# A helical minibinder against the antiterminator LoaP

A tyrosine on one strand of LoaP, an antiterminator from Eubacteriales, offers a binder both an aromatic ring to lie against and a hydroxyl to hydrogen-bond with. The site around it takes in neighboring strands, loops rich in glycine and acidic residues, and a helix that mixes arginines with nonpolar side chains. The starting binder has 82 residues and meets this surface with two helices.

Target sequence: MWYVVQVRTGDELKIAERLQREVKTDDEEIFVPLYERRKCIRGENKKVTSTLFPGYIFFQTNDVEGMYRRLVKINAFTKILMTGDVYTPISSDEERFLRILMGDDFVVEQSVGVIEGDQVFVKYGPLCGLEGNIVKINRHKRIAIIRADFMGGSREIKVGLEIIDKKPAITEKQ

Starting binder sequence: NEEELEEIKDEFAEHMIRQLSALRNQLDEKIEKLKKKGKDKEALEKFKDLKIFVDGVMLIFNKLYRKFFSKRIDKVLEEEEQ

The predicted pose of the binder on its target:
Amino acid sequence: MWYVVQVRTGDELKIAERLQREVKTDDEEIFVPLYERRKCIRGENKKVTSTLFPGYIFFQTNDVEGMYRRLVKINAFTKILMTGDVYTPISSDEERFLRILMGDDFVVEQSVGVIEGDQVFVKYGPLCGLEGNIVKINRHKRIAIIRADFMGGSREIKVGLEIIDKKPAITEKQ
Amino acid sequence: NEEELEEIKDEFAEHMIRQLSALRNQLDEKIEKLKKKGKDKEALEKFKDLKIFVDGVMLIFNKLYRKFFSKRIDKVLEEEEQ
Repeated sequence: MWYVVQVRTGDELKIAERLQREVKTDDEEIFVPLYERRKCIRGENKKVTSTLFPGYIFFQTNDVEGMYRRLVKINAFTKILMTGDVYTPISSDEERFLRILMGDDFVVEQSVGVIEGDQVFVKYGPLCGLEGNIVKINRHKRIAIIRADFMGGSREIKVGLEIIDKKPAITEKQ
Repeated sequence: NEEELEEIKDEFAEHMIRQLSALRNQLDEKIEKLKKKGKDKEALEKFKDLKIFVDGVMLIFNKLYRKFFSKRIDKVLEEEEQ
């Protein structure tokens, strides 16, 4: 019951806000998944958000054909990319995974972890127990790249992960 | 004391999330094997149903975990800045 439409990257929030006002019904949701991380701005660490899936707007509906007709009526100024099918369904499996990863506000909260030897251990946040999905970590940017299924394929997405400690492998300490 | 109780709650929540995630991963592997074989559609549907149940438990637990421990994340990160 989740579907996606593609827009120009960078226009997701603006277009989604307009669709929320003019297109959705009370039984529908229109949203843009975000992830949260800390960024140093003028010497202060502040929480910032970025799109989880750049170029995509999500909508939840039980009537995708009705939703599509309403999208077509306003497409001249929304600039939705109209190639082939306008909307792409998200599988129930993918939807459940994304619901586990995000909160009710559709934001993936920043996780906190440690590195021990070659392994990451997430202490707090949505990546806890998902270390096997982590492809790489950029400690400077406080970002983890994770592998997730999306629209029938495997995709790498960015989420917030702050490493607060780095330790050598513990097998030599025992 | 309150700090010791919070640490026990954190350790319990982490343990439970890890056990649920491990079970979810095992179910994913089993479902993929049954899909490749293509012979036992009844078993495939039973494991898919069990995965849906485990995902539901994970979702509820993650909502409670985030609500109870969100302040702990902020506190830990503030302490790292000092």

Every structure and binding effect described here is computed, not measured. Each variant is made from the best design so far, called the parent, and is compared with it. Replacements are always in the binder.

## The arginine contacts of the two helices

Here the binder carries R18P, in helix 1, and is predicted to bind far worse than the parent. The parent's R18 lies against target F121 and C128, hydrogen-bonds to the backbone of target V122 and forms a salt bridge with target E131. The variant cannot be placed on the target reliably. Proline has neither the reach nor the charge for these contacts, and it probably distorts the helix too.

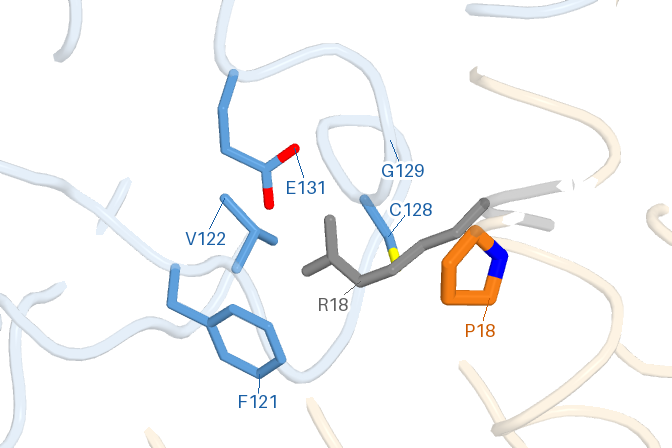
R18P laid onto the parent's pose, with the old side chain gray, the new one orange, and target F121, V122, C128, G129 and E131 blue. The close-ups each come from a single predicted structure, whose polar contacts are dashed; only those that persist from model to model count as bonds in the text.

The modeled change is now R18P/R24A/K63R, and it appears to impair binding severely. Besides the contacts of R18, the parent has a salt bridge from K63 to target D104, while its R24 only grazes target D93, F97 and I100. No dependable binding arrangement emerges. Since R18P is so damaging alone, this variant says little about its two companions.

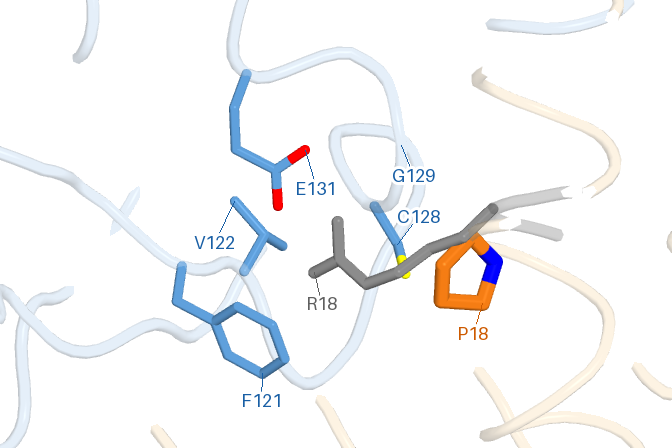
R18P from the combined variant, laid onto the parent's pose beside target F121, V122, C128 and E131.

With R66W in place, in helix 2, the binder is expected to fall far below the parent. Binder R66 rests on target G103 and donates a hydrogen bond to the backbone of target M102. A slender, flexible cation plausibly suits this acidic loop region better than a rigid indole, although the variant's placement is too uncertain to confirm that.

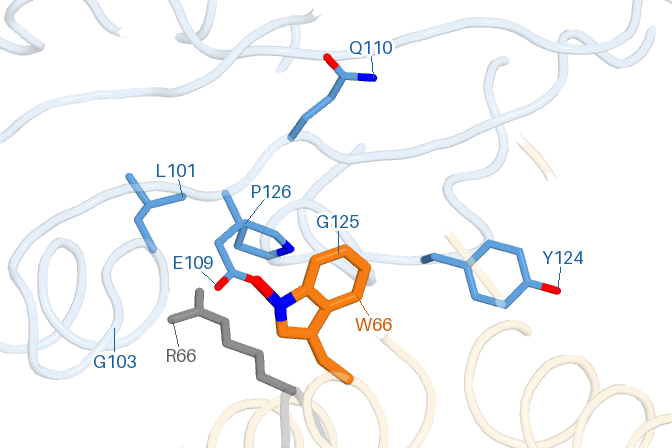
R66W near target L101, G103, E109, Q110 and Y124.

## Along the face of helix 2

According to the prediction, the D55P/L59P/I73V variant binds far worse than the parent. In the parent, D55 pairs with target R96 and touches target I100, L59 leans on target R99, and I73 contacts target V112 and Y124. The variant has no trustworthy pose. Proline lacks the backbone NH that helical hydrogen bonding needs, so two prolines a turn apart are the likeliest cause, but none of the replacements is isolated.

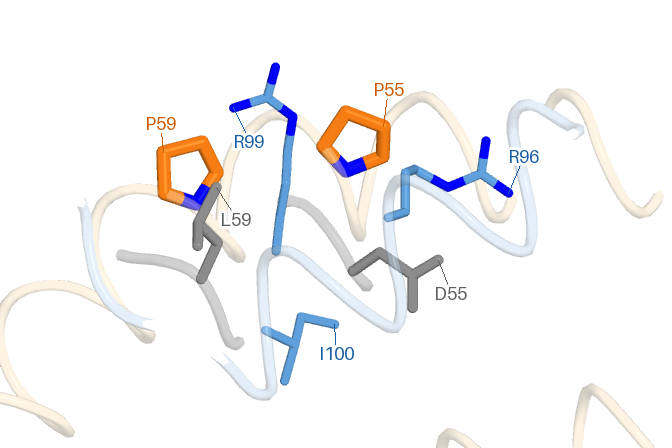
D55P and L59P laid onto the parent's pose, facing target R96, R99 and I100.

This variant carries L77D and underperforms the parent by a wide margin in predicted binding. Binder L77, near the end of helix 2, sits against R38, V112 and E162 on the target's strands. With aspartate, no convincing complex is found. Target R38 could in principle pair with an acid, but lost nonpolar packing and repulsion from target E162 probably count for more.

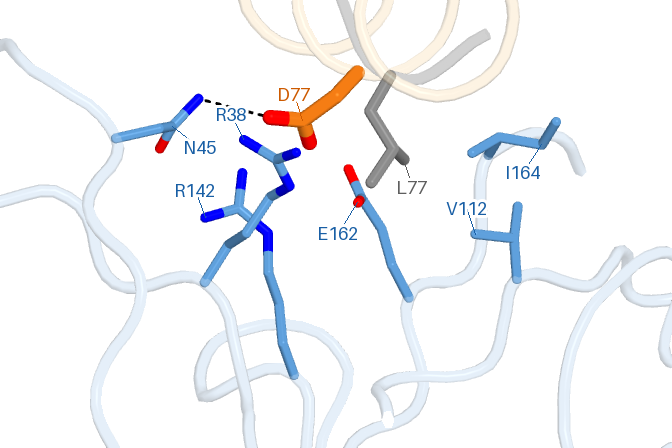
L77D among target R38, N45, V112, E162 and I164.

When N62L is modeled, it appears to weaken binding. The amide of binder N62 hydrogen-bonds to the backbone of target I100, whereas leucine only presses against that residue. In this parent, nonpolar contact seems not to repay the loss of the polar bond.

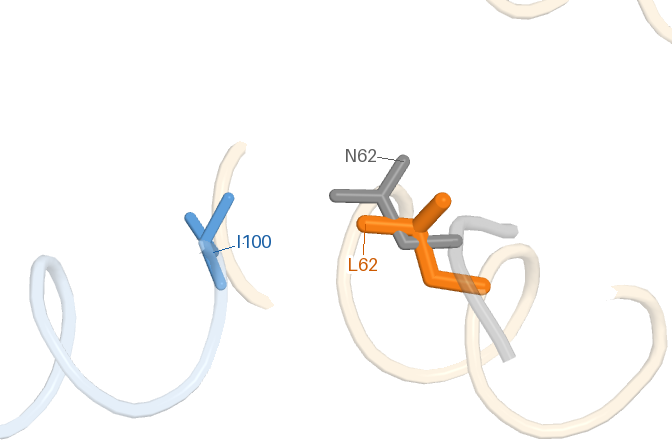
N62L beside target I100.

With L59Y in place, the binder's computed binding is far poorer than the parent's. The original leucine lies along R99 on the target's helix, and the tyrosine variant settles into no reliable position. The larger aromatic side chain may not fit where the helices meet, though there are no dependable new contacts to check this against.

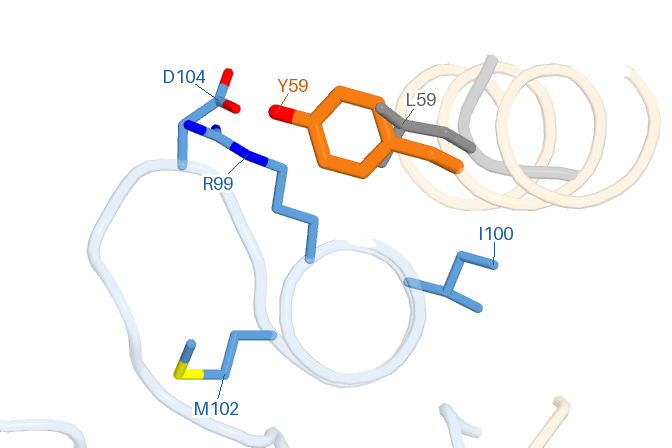
L59Y laid onto the parent's pose near target R99, I100, M102 and D104.

The prediction has the I73R variant binding better than the parent. Arginine keeps the isoleucine's contacts with target V112 and Y124, and adds a salt bridge to target E109 and a hydrogen bond to the backbone of target Q110. Its aliphatic stem apparently does the old job while its charged tip reaches new partners, enough to offset the nearby positive charge of target K47. I73R is carried forward.

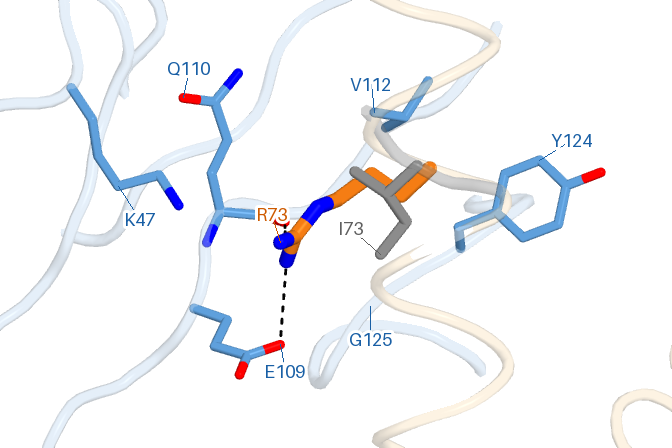
I73R with target K47, E109, Q110, V112 and Y124.

Here the binder takes on D55E/L59I/F69I, and is predicted to outperform its new parent. Binder E55 keeps the aspartate's salt bridge to target R96 and its packing against target R96 and I100. Binder I59 touches target R99 and I100, as leucine does in this parent, and also reaches target R96. Binder I69 sits against target Y124, which phenylalanine only skims, and the unchanged binder R66 gains a salt bridge to target E109. A closer fit along helix 2 may explain the gain, but the credit cannot be divided. All three replacements join I73R in the parent.

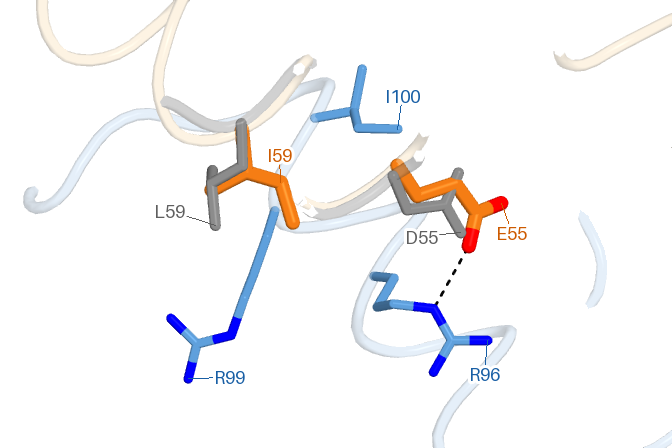
D55E and L59I opposite target R96, R99 and I100.

## Helix 1 alongside helix 2

The model of I17L/S21Y/R66K points to impaired binding. In helix 1, L17 nearly loses the contact that isoleucine makes with target C128, while Y21 extends the serine's contact with target G129 to target I100 and L130. In helix 2, K66 still pairs with target D105 and touches target E109. However, it gives up the arginine's salt bridge to E109 and contact with target G103, and its backbone hydrogen bond moves from target V107 to M102. The losses may outweigh the tyrosine's added surface, or the tyrosine may itself be unhelpful.

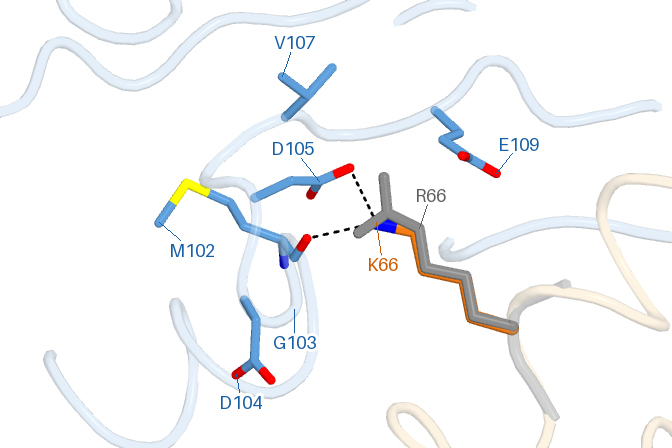
R66K beside target M102, G103, D105, V107 and E109.

With D10R/E14A/L77R in place, the binder is predicted to underperform the parent. Binder R10 lies against target Y124, which the aspartate hardly reaches, and A14 brushes target C128, where the glutamate has no lasting contact. Binder R77 loses the leucine's packing against target R38, V112 and E162 and comes near the like charge of target K47. Nearby, binder S70 and R73 lose their hydrogen bonds to target E109 and Q110, and binder R72 stops packing against target Y124. Together with L77D, this suggests that leucine helps seat the end of helix 2, though the helix 1 replacements may contribute.

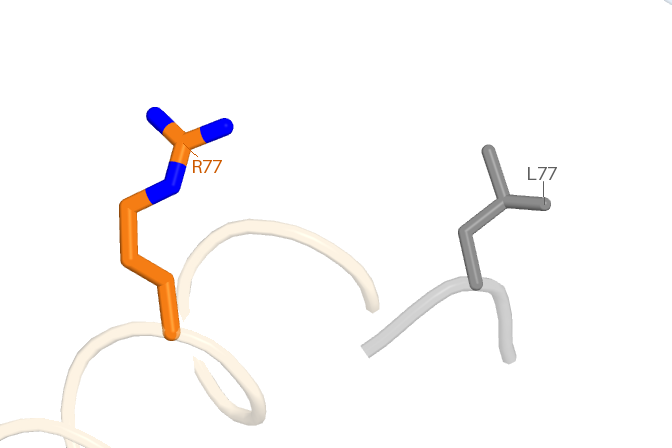
L77R with the parent laid onto the variant's pose, and no target residue close enough to draw.

## The middle and tip of helix 2

By the prediction, the I59E variant binds less well than the parent. Glutamate forms a salt bridge with target R99 and still lies against it, but drops the isoleucine's contacts with target R96 and I100. Even between arginines, this position seems to favor a moderately sized aliphatic group, perhaps because an exposed ion pair gains little in competition with water.

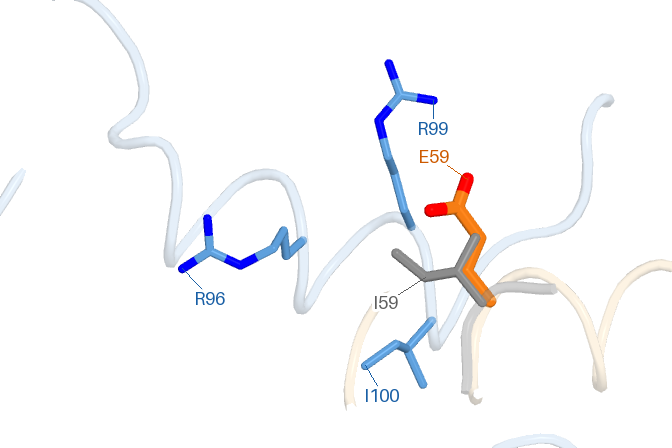
I59E facing target R96, R99 and I100.

This binder carries R24T/N62S/E80Q and trails the parent in predicted binding. Binder T24 loses the arginine's faint contact with target F97 and I100, S62 fails to keep the asparagine's hydrogen bond to the target I100 backbone, and Q80 rests on target I164 as glutamate does. Elsewhere, binder E14 now meets target C128, and binder S21 and Y65 bond to the backbones of target G129 and K123. Against that, binder E55 leaves target I100, and binder R66 and S70 lose their polar links to target E109. A loosened middle of helix 2 is a plausible reading, with no single replacement shown to be responsible.

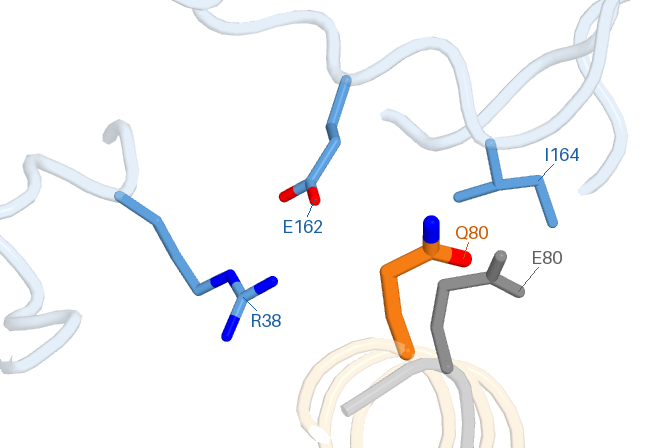
E80Q near target R38, E162 and I164.

N62L is modeled again, now on the parent carrying D55E/L59I/F69I/I73R, and it appears to leave binding about unchanged. Leucine again trades the backbone hydrogen bond for packing against target I100. Binder R66 also lets go of target E109 and bonds to the backbone of target M102. Since the same replacement sets the starting design back, its cost seems to depend on the surrounding interface, and the contacts do not clearly show why. The parent keeps N62.

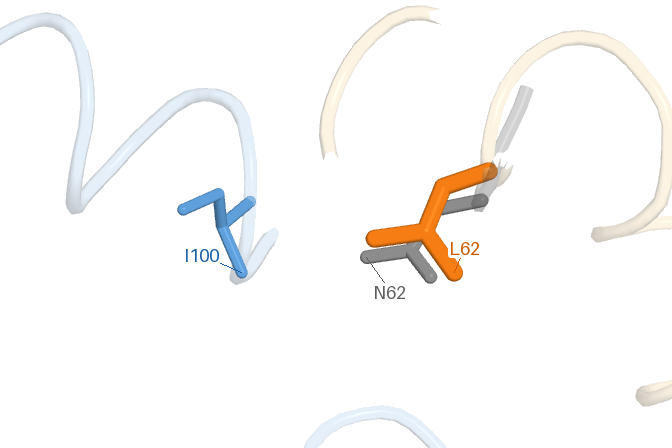
N62L in the current parent, next to target I100.

With R66H in place, the binder is expected to bind more weakly than the parent. The arginine forms salt bridges with target D105 and E109, bonds to the backbone of target V107 and lies against target G103 and E109. Histidine only touches and hydrogen-bonds to E109. Shorter and mostly uncharged, it probably cannot span this acidic loop, a reading that also fits R66W.

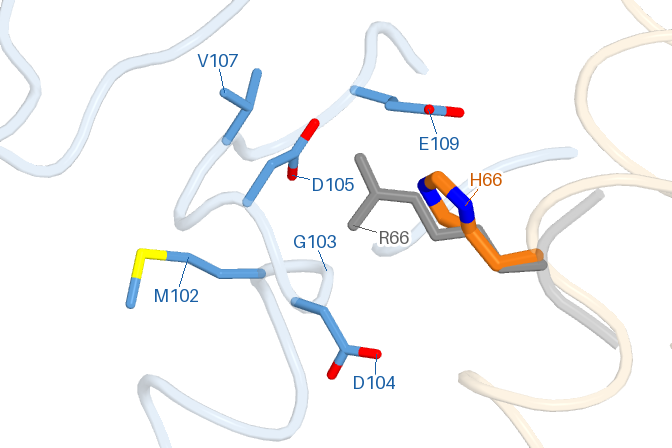
R66H beside target G103, D104, D105, V107 and E109.

According to the prediction, the E81Q variant binds about as well as the parent. Binder E81 has a salt bridge to target R38 and a hydrogen bond to target N45, and glutamine scarcely reaches either. These contacts seem to contribute little, possibly because helix ends tend to be mobile and well solvated. The replacement is not kept.

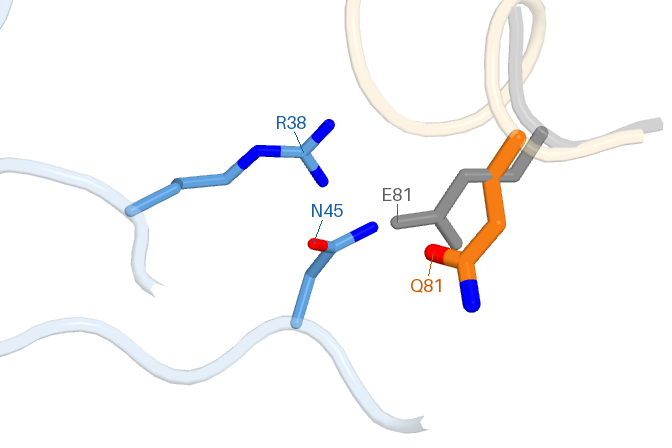
E81Q with target R38 and N45.

## Around target Y124

Here the binder carries V76I, in helix 2, and roughly matches the parent in computed binding. Valine and isoleucine both rest against target Y124. The extra carbon finds no new partner, which is consistent with the neutral outcome, and the parent keeps V76.

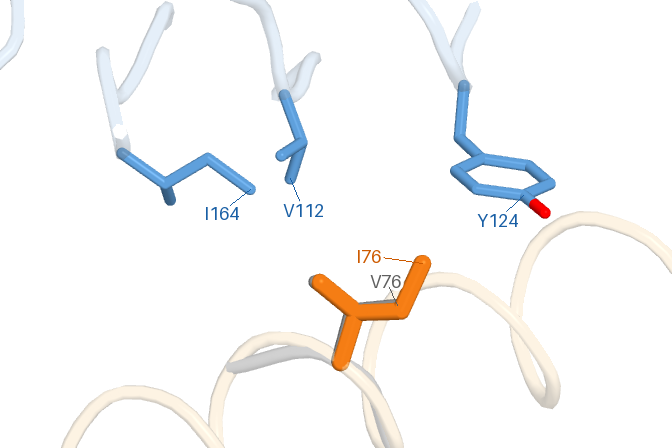
V76I near target V112, Y124 and I164.

The modeled replacement is E14M, in helix 1, and it appears to enhance binding greatly. Where glutamate holds no steady contact, methionine packs against target Y124 and C128. Its flexible nonpolar chain plausibly fills the space between the ring and the cysteine, a setting poorly suited to a carboxylate. The alanine tried earlier only brushes target C128, which suggests that reach matters as well as loss of charge. E14M is carried forward.

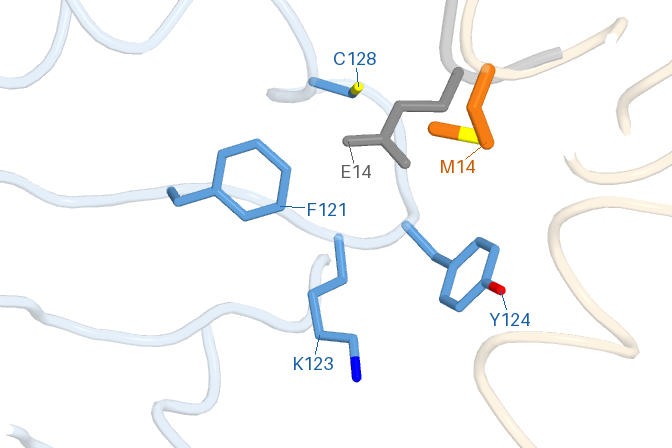
E14M with target F121, K123, Y124 and C128.

## The whole interface

The best design overall is E14M/D55E/L59I/F69I/I73R. It is predicted to bind far better than the starting binder, and its interface is modeled with confidence.

Final binder sequence: NEEELEEIKDEFAMHMIRQLSALRNQLDEKIEKLKKKGKDKEALEKFKDLKIFVEGVMIIFNKLYRKFISKRRDKVLEEEEQ

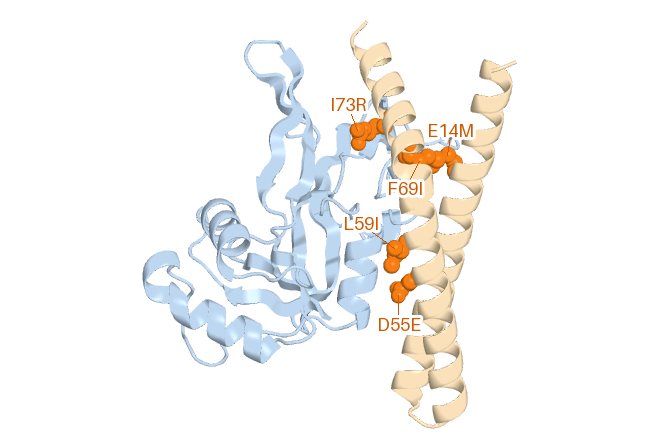
The whole final complex, with the target pale blue, the binder pale orange, and side chains that differ from the start as orange spheres.

The predictions favor a binder that surrounds target Y124 and C128 with nonpolar surface. Methionine at binder position 14 gives the largest gain, while binder I69, V76, R72 and R73 meet the tyrosine from helix 2. They also favor arginine where it can both pack and make polar bonds: binder R18 toward target E131, R66 toward target D105 and E109, and R73 toward target E109 and Q110. The evidence at position 18 is less specific, since only proline is tried there.

Moderately sized aliphatic side chains are favored at binder position 59, against the target's helix, and at 77, against target V112. The best design also has an acid at 55 facing target R96 and asparagine at 62, where leucine is at best neutral. Conservative replacements at binder 76 and 81 make little difference.

The predictions disfavor proline within the binder's helices, the aromatic rings tried at 59 and 66, and charged replacements at 59 and 77. On this surface, a new salt bridge accompanies better predicted binding when the existing packing survives, as in I73R, but not when packing is given up for it, as in I59E.